A minibinder against a ModE family transcriptional regulator

The starting design was a helical minibinder of 64 residues, modelled with its first and third helices lying against a mostly helical face of the target. That target was a ModE family transcriptional regulator from a Caldisericota bacterium, or possibly one domain of it. All the structures and binding effects we will discuss were computed, and none was measured.

The target sequence: MRRMSTKEGRRARADFGLRLKDGLNLNIRFWLSKKGKIVCASGRINLLENIEKFGSLTKAAKSMNISYRHAWLLIDGMRKAYGRKIIKTRIGGFKGGGAELTEEGKKLIKKFYRCRKEILERLRDVK

The starting binder sequence: MRERLRRLIEEAKDKLFDILEKHGGEMTEEAIAEMEELVKNSGLEDAKEVLEFIERFKELVIDE

Co-folded model of the target and the binder:
């Protein structure tokens, strides 16, 4: 299933996959947590990337086929789990308001992809 | 009937999110006035859960 139409959205999908020599597909999903609470997985990271790309939570949500309410609650959930603010309002921003990532939000994206890279490198011999 | 009240609360929250989105995700004076009017007209002025969402919107949007 390429897109999720559930309330869970992108969080239910694998982060990446690897085709094995015998034709099986290895599918891997991982997430970052803090004190037992999920901070982010690939779906929440993709939302942050789209917020940075479009400068707007509304446009980011539309690009991912999720509701504004759903996107807003994902961001608020990240903030509560992480204990740090993930996005901020762009004051005096462009037409239609705006949003951008905090430095903490940008660091979460970088951390997630660094972890993904390390996992992928360790799996190259499983093929 | 607790289910009916629960349903009314969820519908109000959906409308609050619609108002927030209409105003670009910003808690402008106009957005706040619309949200307060919605709560008043819905008879939910004392619904703590709905009022807490309005405050949560302010916390996320106005932060620095």
């Amino acid at each position: 299933m390429r897109r999720m139409s559930t309330k869970e959205g992108r969080r239910a999908r694998a982060d990446f996959g690897l085709r094995l020599k015998d034709g099986l597909n290895l599918n891997i999903r991982f997430w970052l947590s803090k004190k037992g609470k999920i901070v982010c997985a690939s779906g929440r990271i993709n939302l942050l990337e789209n917020i940075e790309k479009f400068g707007s939570l509304t446009k980011a949500a539309k690009s991912m086929n999720i509701s504004y309410r759903h996107a807003w609650l994902l961001i608020d959930g990240m903030r509560k789990a992480y204990g740090r603010k993930i996005i901020k309002t762009r004051i005096g921003g462009f037409k239609g308001g705006g949003a951008e990532l905090t430095e903490e939000g940008k660091k979460l994206i970088k951390k997630f992809y660094r972890c993904r890279k390390e996992i992928l490198e360790r799996l190259r011999d499983v093929k | 009937m607790r289910e009916r009240l629960r349903r009314l609360i969820e519908e109000a929250k959906d409308k609050l999110f619609d108002i927030l989105e209409k105003h670009g995700g910003e808690m402008t004076e106009e957005a706040i006035a619309e949200m307060e009017e919605l709560v008043k007209n819905s008879g939910l002025e004392d619904a703590k859960e709905v009022l807490e969402f309005i405050e949560r919107f302010k916390e996320l949007v106005i932060d620095e």

On the binder's first helix, F17 lay among the target's Y68, R69, W72 and L73, with L20 beside it against Y68 and W72. The binder's E10 and D14 formed salt bridges with R69, while its K13 rested against that same arginine despite their shared positive charge. Further along, E21 lay against the target's T58 and Y68 and hydrogen-bonded to the threonine.

From the binder's third helix, F53 met the target's L73, F57 met W72, L60 met W72 and I75, and V61 reached T89 on a strand. The binder's R56 formed a salt bridge with the target's D76, close to the positive charge of K80. Each trial made substitutions in the binder and was compared with the best design up to that point, which we will call the reference.

The first trial was L60M+I62E, and owing to this pair the modelled complex strengthened. At the end of the third helix, M60 kept the leucine's contacts with the target's W72 and I75 and also reached I87, plausibly because methionine is longer and more flexible. In the loop just beyond, I62 had only grazed the target's T89, whereas E62 made a backbone hydrogen bond with K85. The binder's V61 meanwhile stopped resting against T89. Either substitution could have supplied the gain, and both went into the reference.

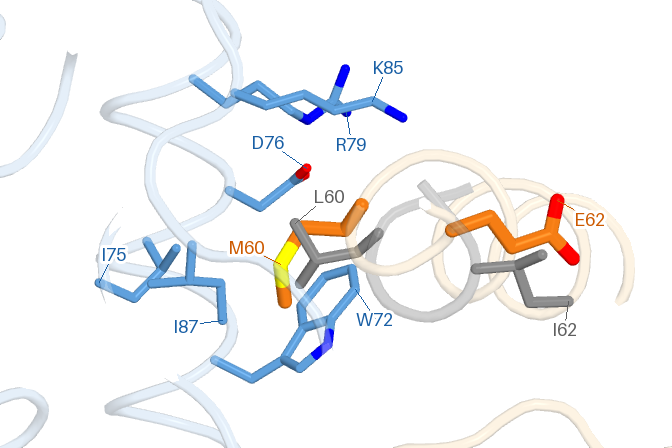
L60M+I62E near the target's W72, I75, K85 and I87, with old side chains in gray, new ones in orange and target residues in blue. Only one of the repeated predictions is pictured each time, with dashes for its possible hydrogen bonds; the description keeps to bonds found in a majority of the models.

Next came V61S, which, applied to the reference, was predicted to favor binding. The valine had been making a backbone hydrogen bond with the target's T89, and the serine replaced this with only a faint touch on K85. These contacts do not account for the improvement. Perhaps a small polar residue was easier to accommodate at the end of the helix than a branched, greasy one. S61 was carried forward.

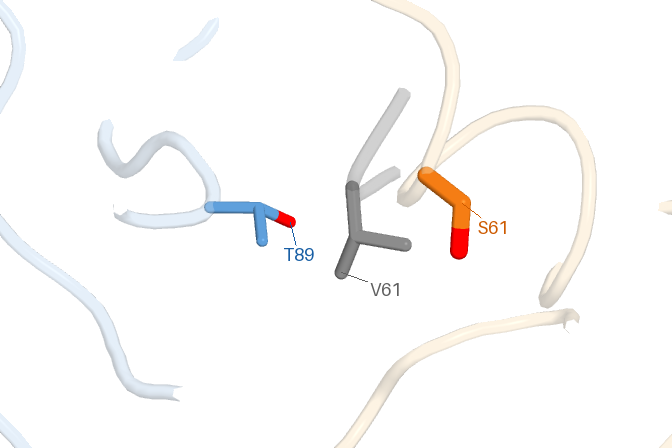
V61S beside the target's T89.

With M60S, predicted binding held. In the current reference, the methionine lay against the target's W72, I75 and D76 and made a backbone hydrogen bond with K85. Serine retained only the W72 contact. That so much could go at no clear cost suggests that position 60 did not need a long hydrophobic side chain, and it cautions us against crediting the earlier gain to methionine's reach. The reference kept M60.

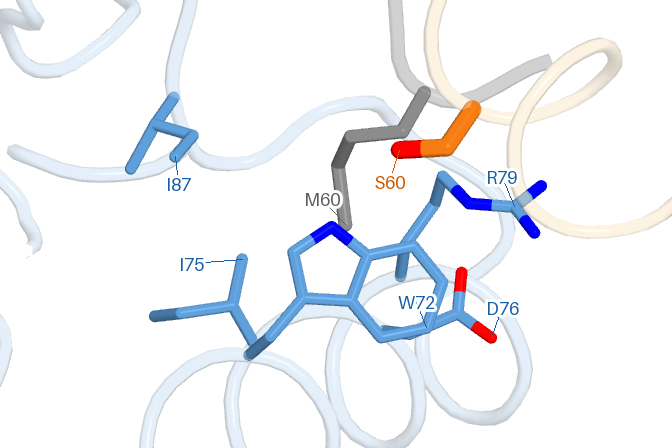
M60S with the target's W72, I75 and D76 among the surrounding residues.

The following trial, F53L+F57M, gave a binder predicted to be more potent than the reference. Both positions were on the third helix. F53 had leaned on the target's L73, but L53 turned to W72, and M57 kept the contact that F57 had made with that tryptophan. Aliphatic side chains may have fitted around its broad indole ring more comfortably than rigid phenyl rings did. The two were not tested apart, and they joined the reference together.

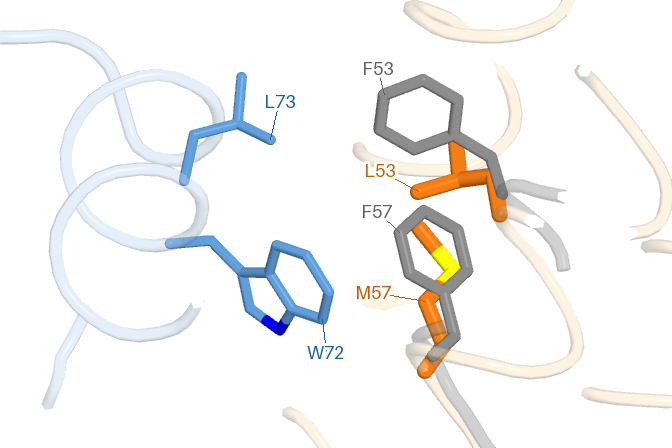
F53L+F57M next to the target's W72 and L73.

For F17P+M60R, the predicted effect on affinity was severely detrimental. The variant could not be placed reliably on the target, so we have no new contacts to read. Proline removed the ring that had sat among the target's Y68, R69, W72 and L73, and it tends to disrupt a helix because it lacks a backbone amide hydrogen. Arginine put a charge where M60 had met W72, I75 and D76. Since position 60 had tolerated serine, the proline was the likelier culprit, although this trial could not establish that. Neither was kept.

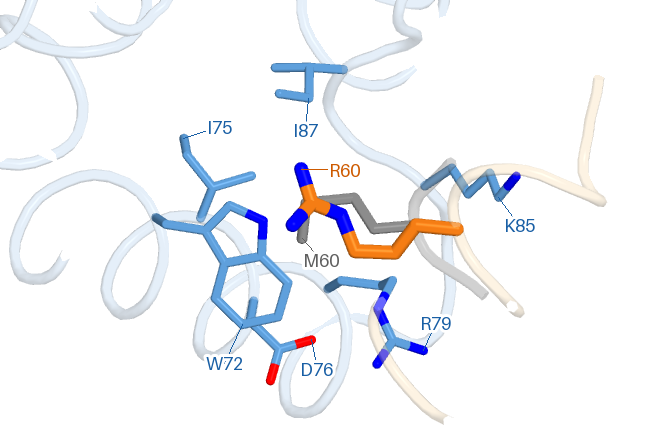
M60R, with the variant laid onto the earlier design's pose, near the target's W72, I75, D76 and R79.

We then come to F17K on its own, which was expected to weaken the complex greatly. Again the model found no trustworthy binding arrangement. Lysine is comfortable in a helix, so this result points to the side chain itself. A flat, nonpolar ring suited the surface formed by the target's Y68, W72 and L73, whereas lysine presumably covered it poorly and brought another positive charge toward R69. F17 stayed.

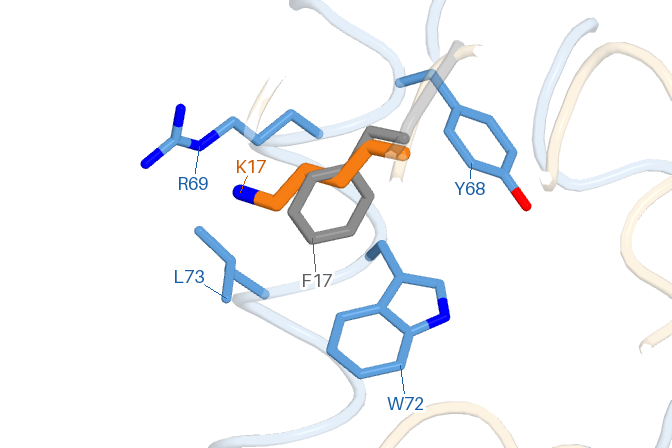
F17K, with the variant laid onto the earlier design's pose, among the target's Y68, R69, W72 and L73.

Under E21Q, the modelled complex stayed about as strong as before. Glutamine preserved the hydrogen bond to the target's T58 and the contact with Y68, though it no longer nestled against the threonine. It has nearly the shape of glutamate and can also accept a hydrogen bond, so the negative charge appeared dispensable at this spot on the first helix. With nothing gained, E21 remained.

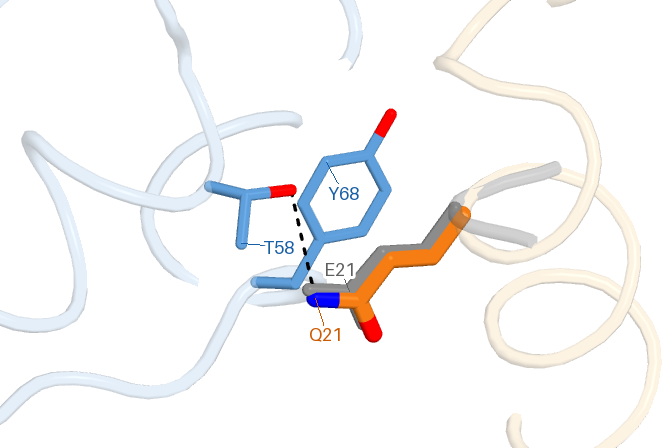
E21Q beside the target's T58 and Y68.

Applied to the reference, L5E+A12I+E26V favored binding in the prediction. Positions 5 and 12, both on the first helix, had no persistent contact with the target before or after. In the loop that followed, E26 had rested on the target's I91, while V26 merely brushed T89. The interface therefore offered no clear explanation. An effect on the binder's own fold is possible, but we cannot assign it to any one substitution. All three were adopted.

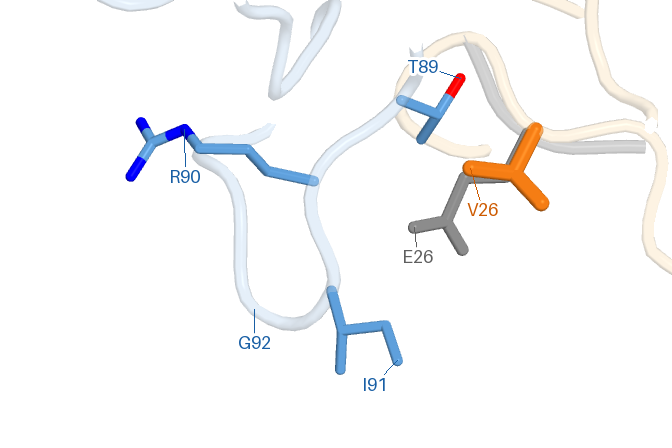
E26V near the target's T89, R90, I91 and G92.

Predicted binding with E21H worsened. Histidine still hydrogen-bonded to the target's T58 and lay against Y68, giving up the same close fit to the threonine that glutamine had given up without penalty. The contacts alone thus could not distinguish the two outcomes. One possibility is that a rigid imidazole ring made the bond with poorer geometry than a slender, flexible side chain could. The reference retained E21.

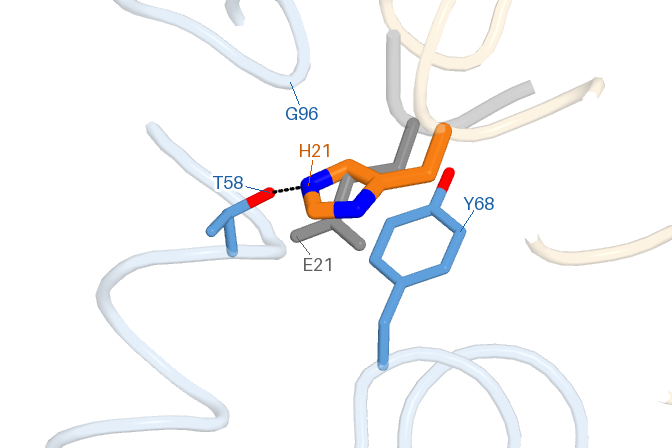
E21H with the target's T58, Y68 and G96.

The pair L16I+L51Y was predicted to leave the binder about as potent as the reference. Position 16 on the first helix and position 51 on the third made no lasting contact with the target, whichever residue occupied them. A change in branching and a new aromatic ring were apparently tolerated away from the binding face. The pair was not carried forward.

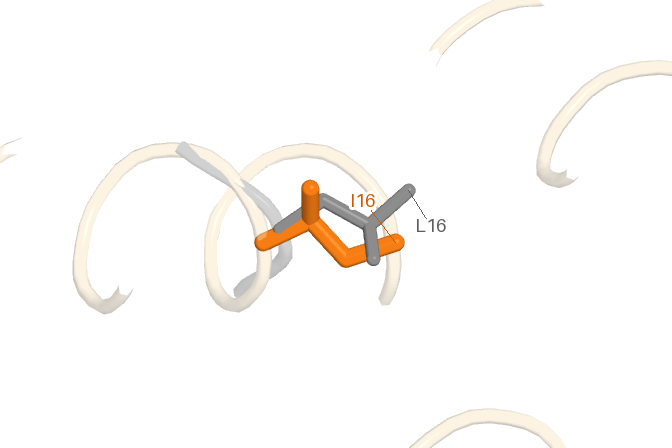
L16I, with no target residue close enough to be drawn.

For K15R, no effect on affinity was expected. This exchanged one long, positive side chain for another at a position on the first helix where neither engaged the target. Arginine offers more ways to hydrogen-bond, but it found no steady partner across the interface, and K15 stayed.

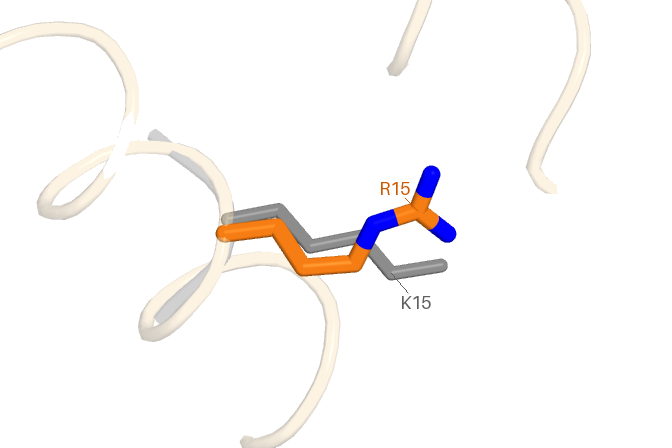
K15R, with no target residue near enough to appear.

The next trial combined D14W+F17Q, and this was expected to weaken the complex drastically. No dependable pose emerged. Tryptophan could not reproduce the salt bridge from D14 to the target's R69, and glutamine offered a polar amide to the largely nonpolar patch that F17 had covered. The result agreed with the other replacements of F17, but for that very reason it told us little about D14 alone. Both substitutions were dropped.

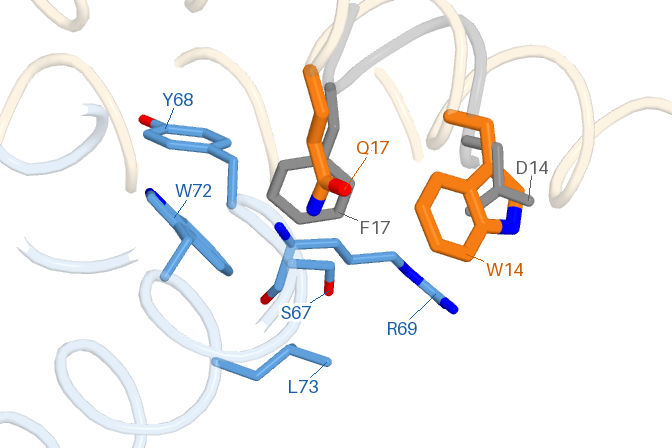
D14W+F17Q near the target's Y68, R69, W72 and L73.

With K15R+L16I+V50P, the computed complex remained about as stable as before. None of these positions held a steady contact with the target in either design. Even proline at position 50, in the third helix, was tolerated, although that is no assurance about the stability of the binder itself. Elsewhere, the binder's K13 ceased to lie against the target's R69, with no evident overall cost. The reference was unchanged.

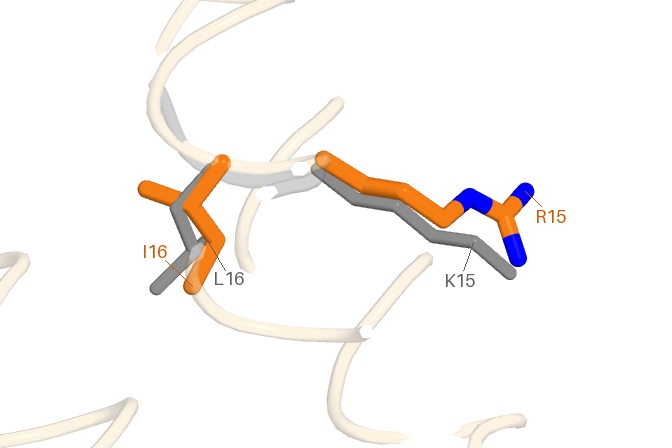
K15R+L16I, with no target residue within drawing distance.

Applied to the reference, K13Y+D14Q+R56H strongly disfavored predicted binding. The model could not settle on a credible complex. Tyrosine removed the positive charge of K13 near the target's R69, which might have seemed helpful. However, glutamine also removed the negative charge with which D14 paired with R69, and the shorter, mostly neutral histidine was a poor stand-in for R56 opposite the target's D76. Losing salt bridges on both helices is a plausible explanation, though the individual effects were not separated. None was retained.

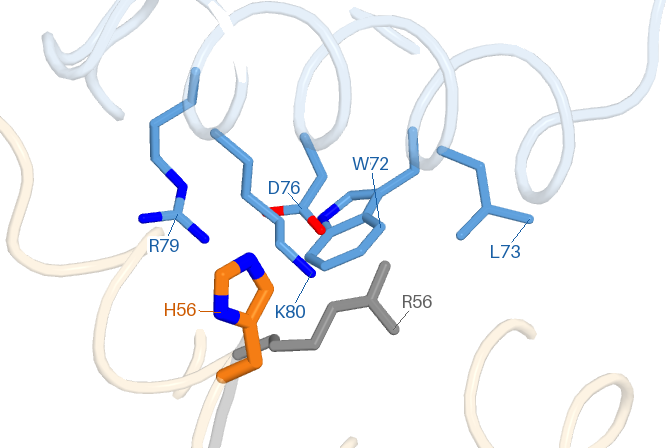
R56H, with the variant laid onto the earlier design's pose, near the target's D76, R79 and K80.

Modelled binding with L20G+E21D+R56S worsened sharply, and the binder shifted on the target. Where L20 had covered the target's Y68 and W72, glycine scarcely reached Y68. The shorter D21 kept its contact with Y68 but lost the hydrogen bond to T58, and S56 lay against W72 in place of the salt bridge with D76.

In the shifted position, the binder's G25 gained a backbone hydrogen bond with the target's T58, and its S61 bonded to T89, while K13 slipped off R69 and F17 lost L73. The new hydrogen bonds evidently did not make up for shortening three interface side chains at once, and the variant was set aside.

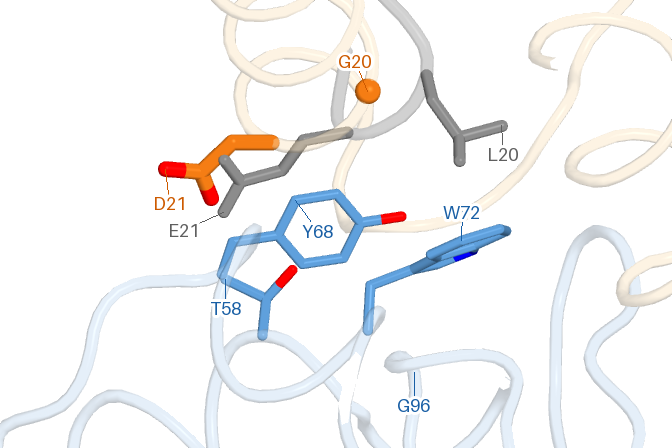
L20G+E21D beside the target's T58, Y68 and W72.

With L20I+R56H, the binder was predicted to be far less potent than the reference. Isoleucine is as hydrophobic as leucine, but it branches closer to the backbone, and it only skimmed the target's Y68 and W72. H56 made a hydrogen bond with the target's K80 and gave up the salt bridge with D76. Every variant that replaced L20 or R56 fared very poorly, but neither was ever replaced alone, so their shares remain uncertain. The reference kept both.

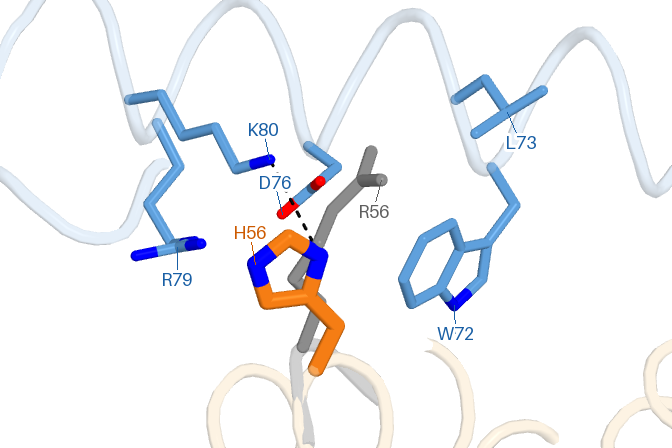
R56H with the target's D76 and K80 among the nearby residues.

For L53M, the predicted effect on affinity was negligible. Leucine had sat firmly against the target's W72, while methionine made light contact with both W72 and L73. This part of the third helix seemed to accept either aliphatic side chain, and L53 remained.

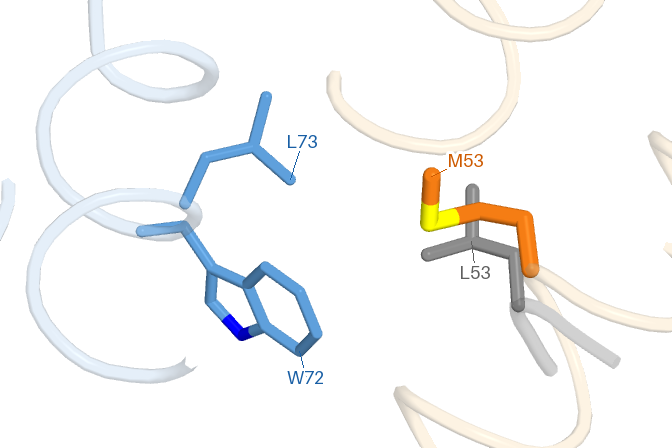
L53M next to the target's W72 and L73.

Then came K13R, which was expected to weaken the complex. The lysine had lain against the target's R69 despite their like charges, whereas arginine stayed near that charge without the close fit. The lost contact is not a sufficient explanation, since it had also disappeared with K15R+L16I+V50P at no clear cost. The bulkier guanidinium group may have been harder to accommodate beside R69. K13 was kept.

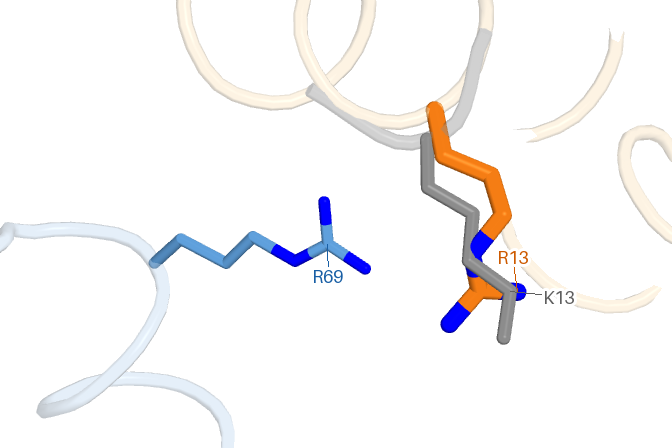
K13R beside the target's R69.

The best design overall was therefore L5E+A12I+E26V+F53L+F57M+L60M+V61S+I62E, which was predicted to bind far better than the starting design, with a confidently modelled interface.

Its sequence: MRERERRLIEEIKDKLFDILEKHGGVMTEEAIAEMEELVKNSGLEDAKEVLELIERMKEMSEDE

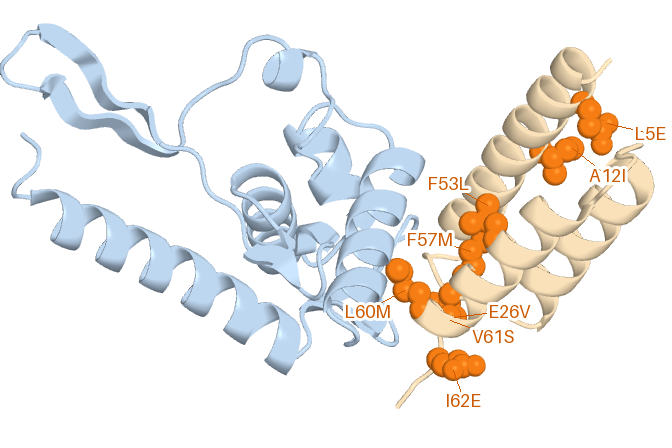
The whole final complex, with the target in pale blue, the binder in pale orange and the side chains that differ from the start as orange spheres.

So what does this target want from a binder? The predictions favor nonpolar cover for its Y68, W72 and L73. The clearest case was phenylalanine at binder position 17, with leucine at 20 supported less directly. On the third helix, they favor leucine or methionine at 53 together with methionine at 57, near the target's W72. Position 60 accepted methionine or serine, and serine was preferred to valine at 61.

Around that center, the predictions favor keeping complementary charges: the binder's E10 and D14 facing the target's R69, and its R56 facing D76. The final model also paired the binder's E59 with the target's R79, although none of these salt bridges was tested in isolation. Position 21 suited glutamate or glutamine, either of which could hydrogen-bond to the target's T58. The predictions argue against charged or polar residues or proline at 17, histidine at 21 and arginine at 13, and against trimming or reshaping the side chains at 20 and 56 together.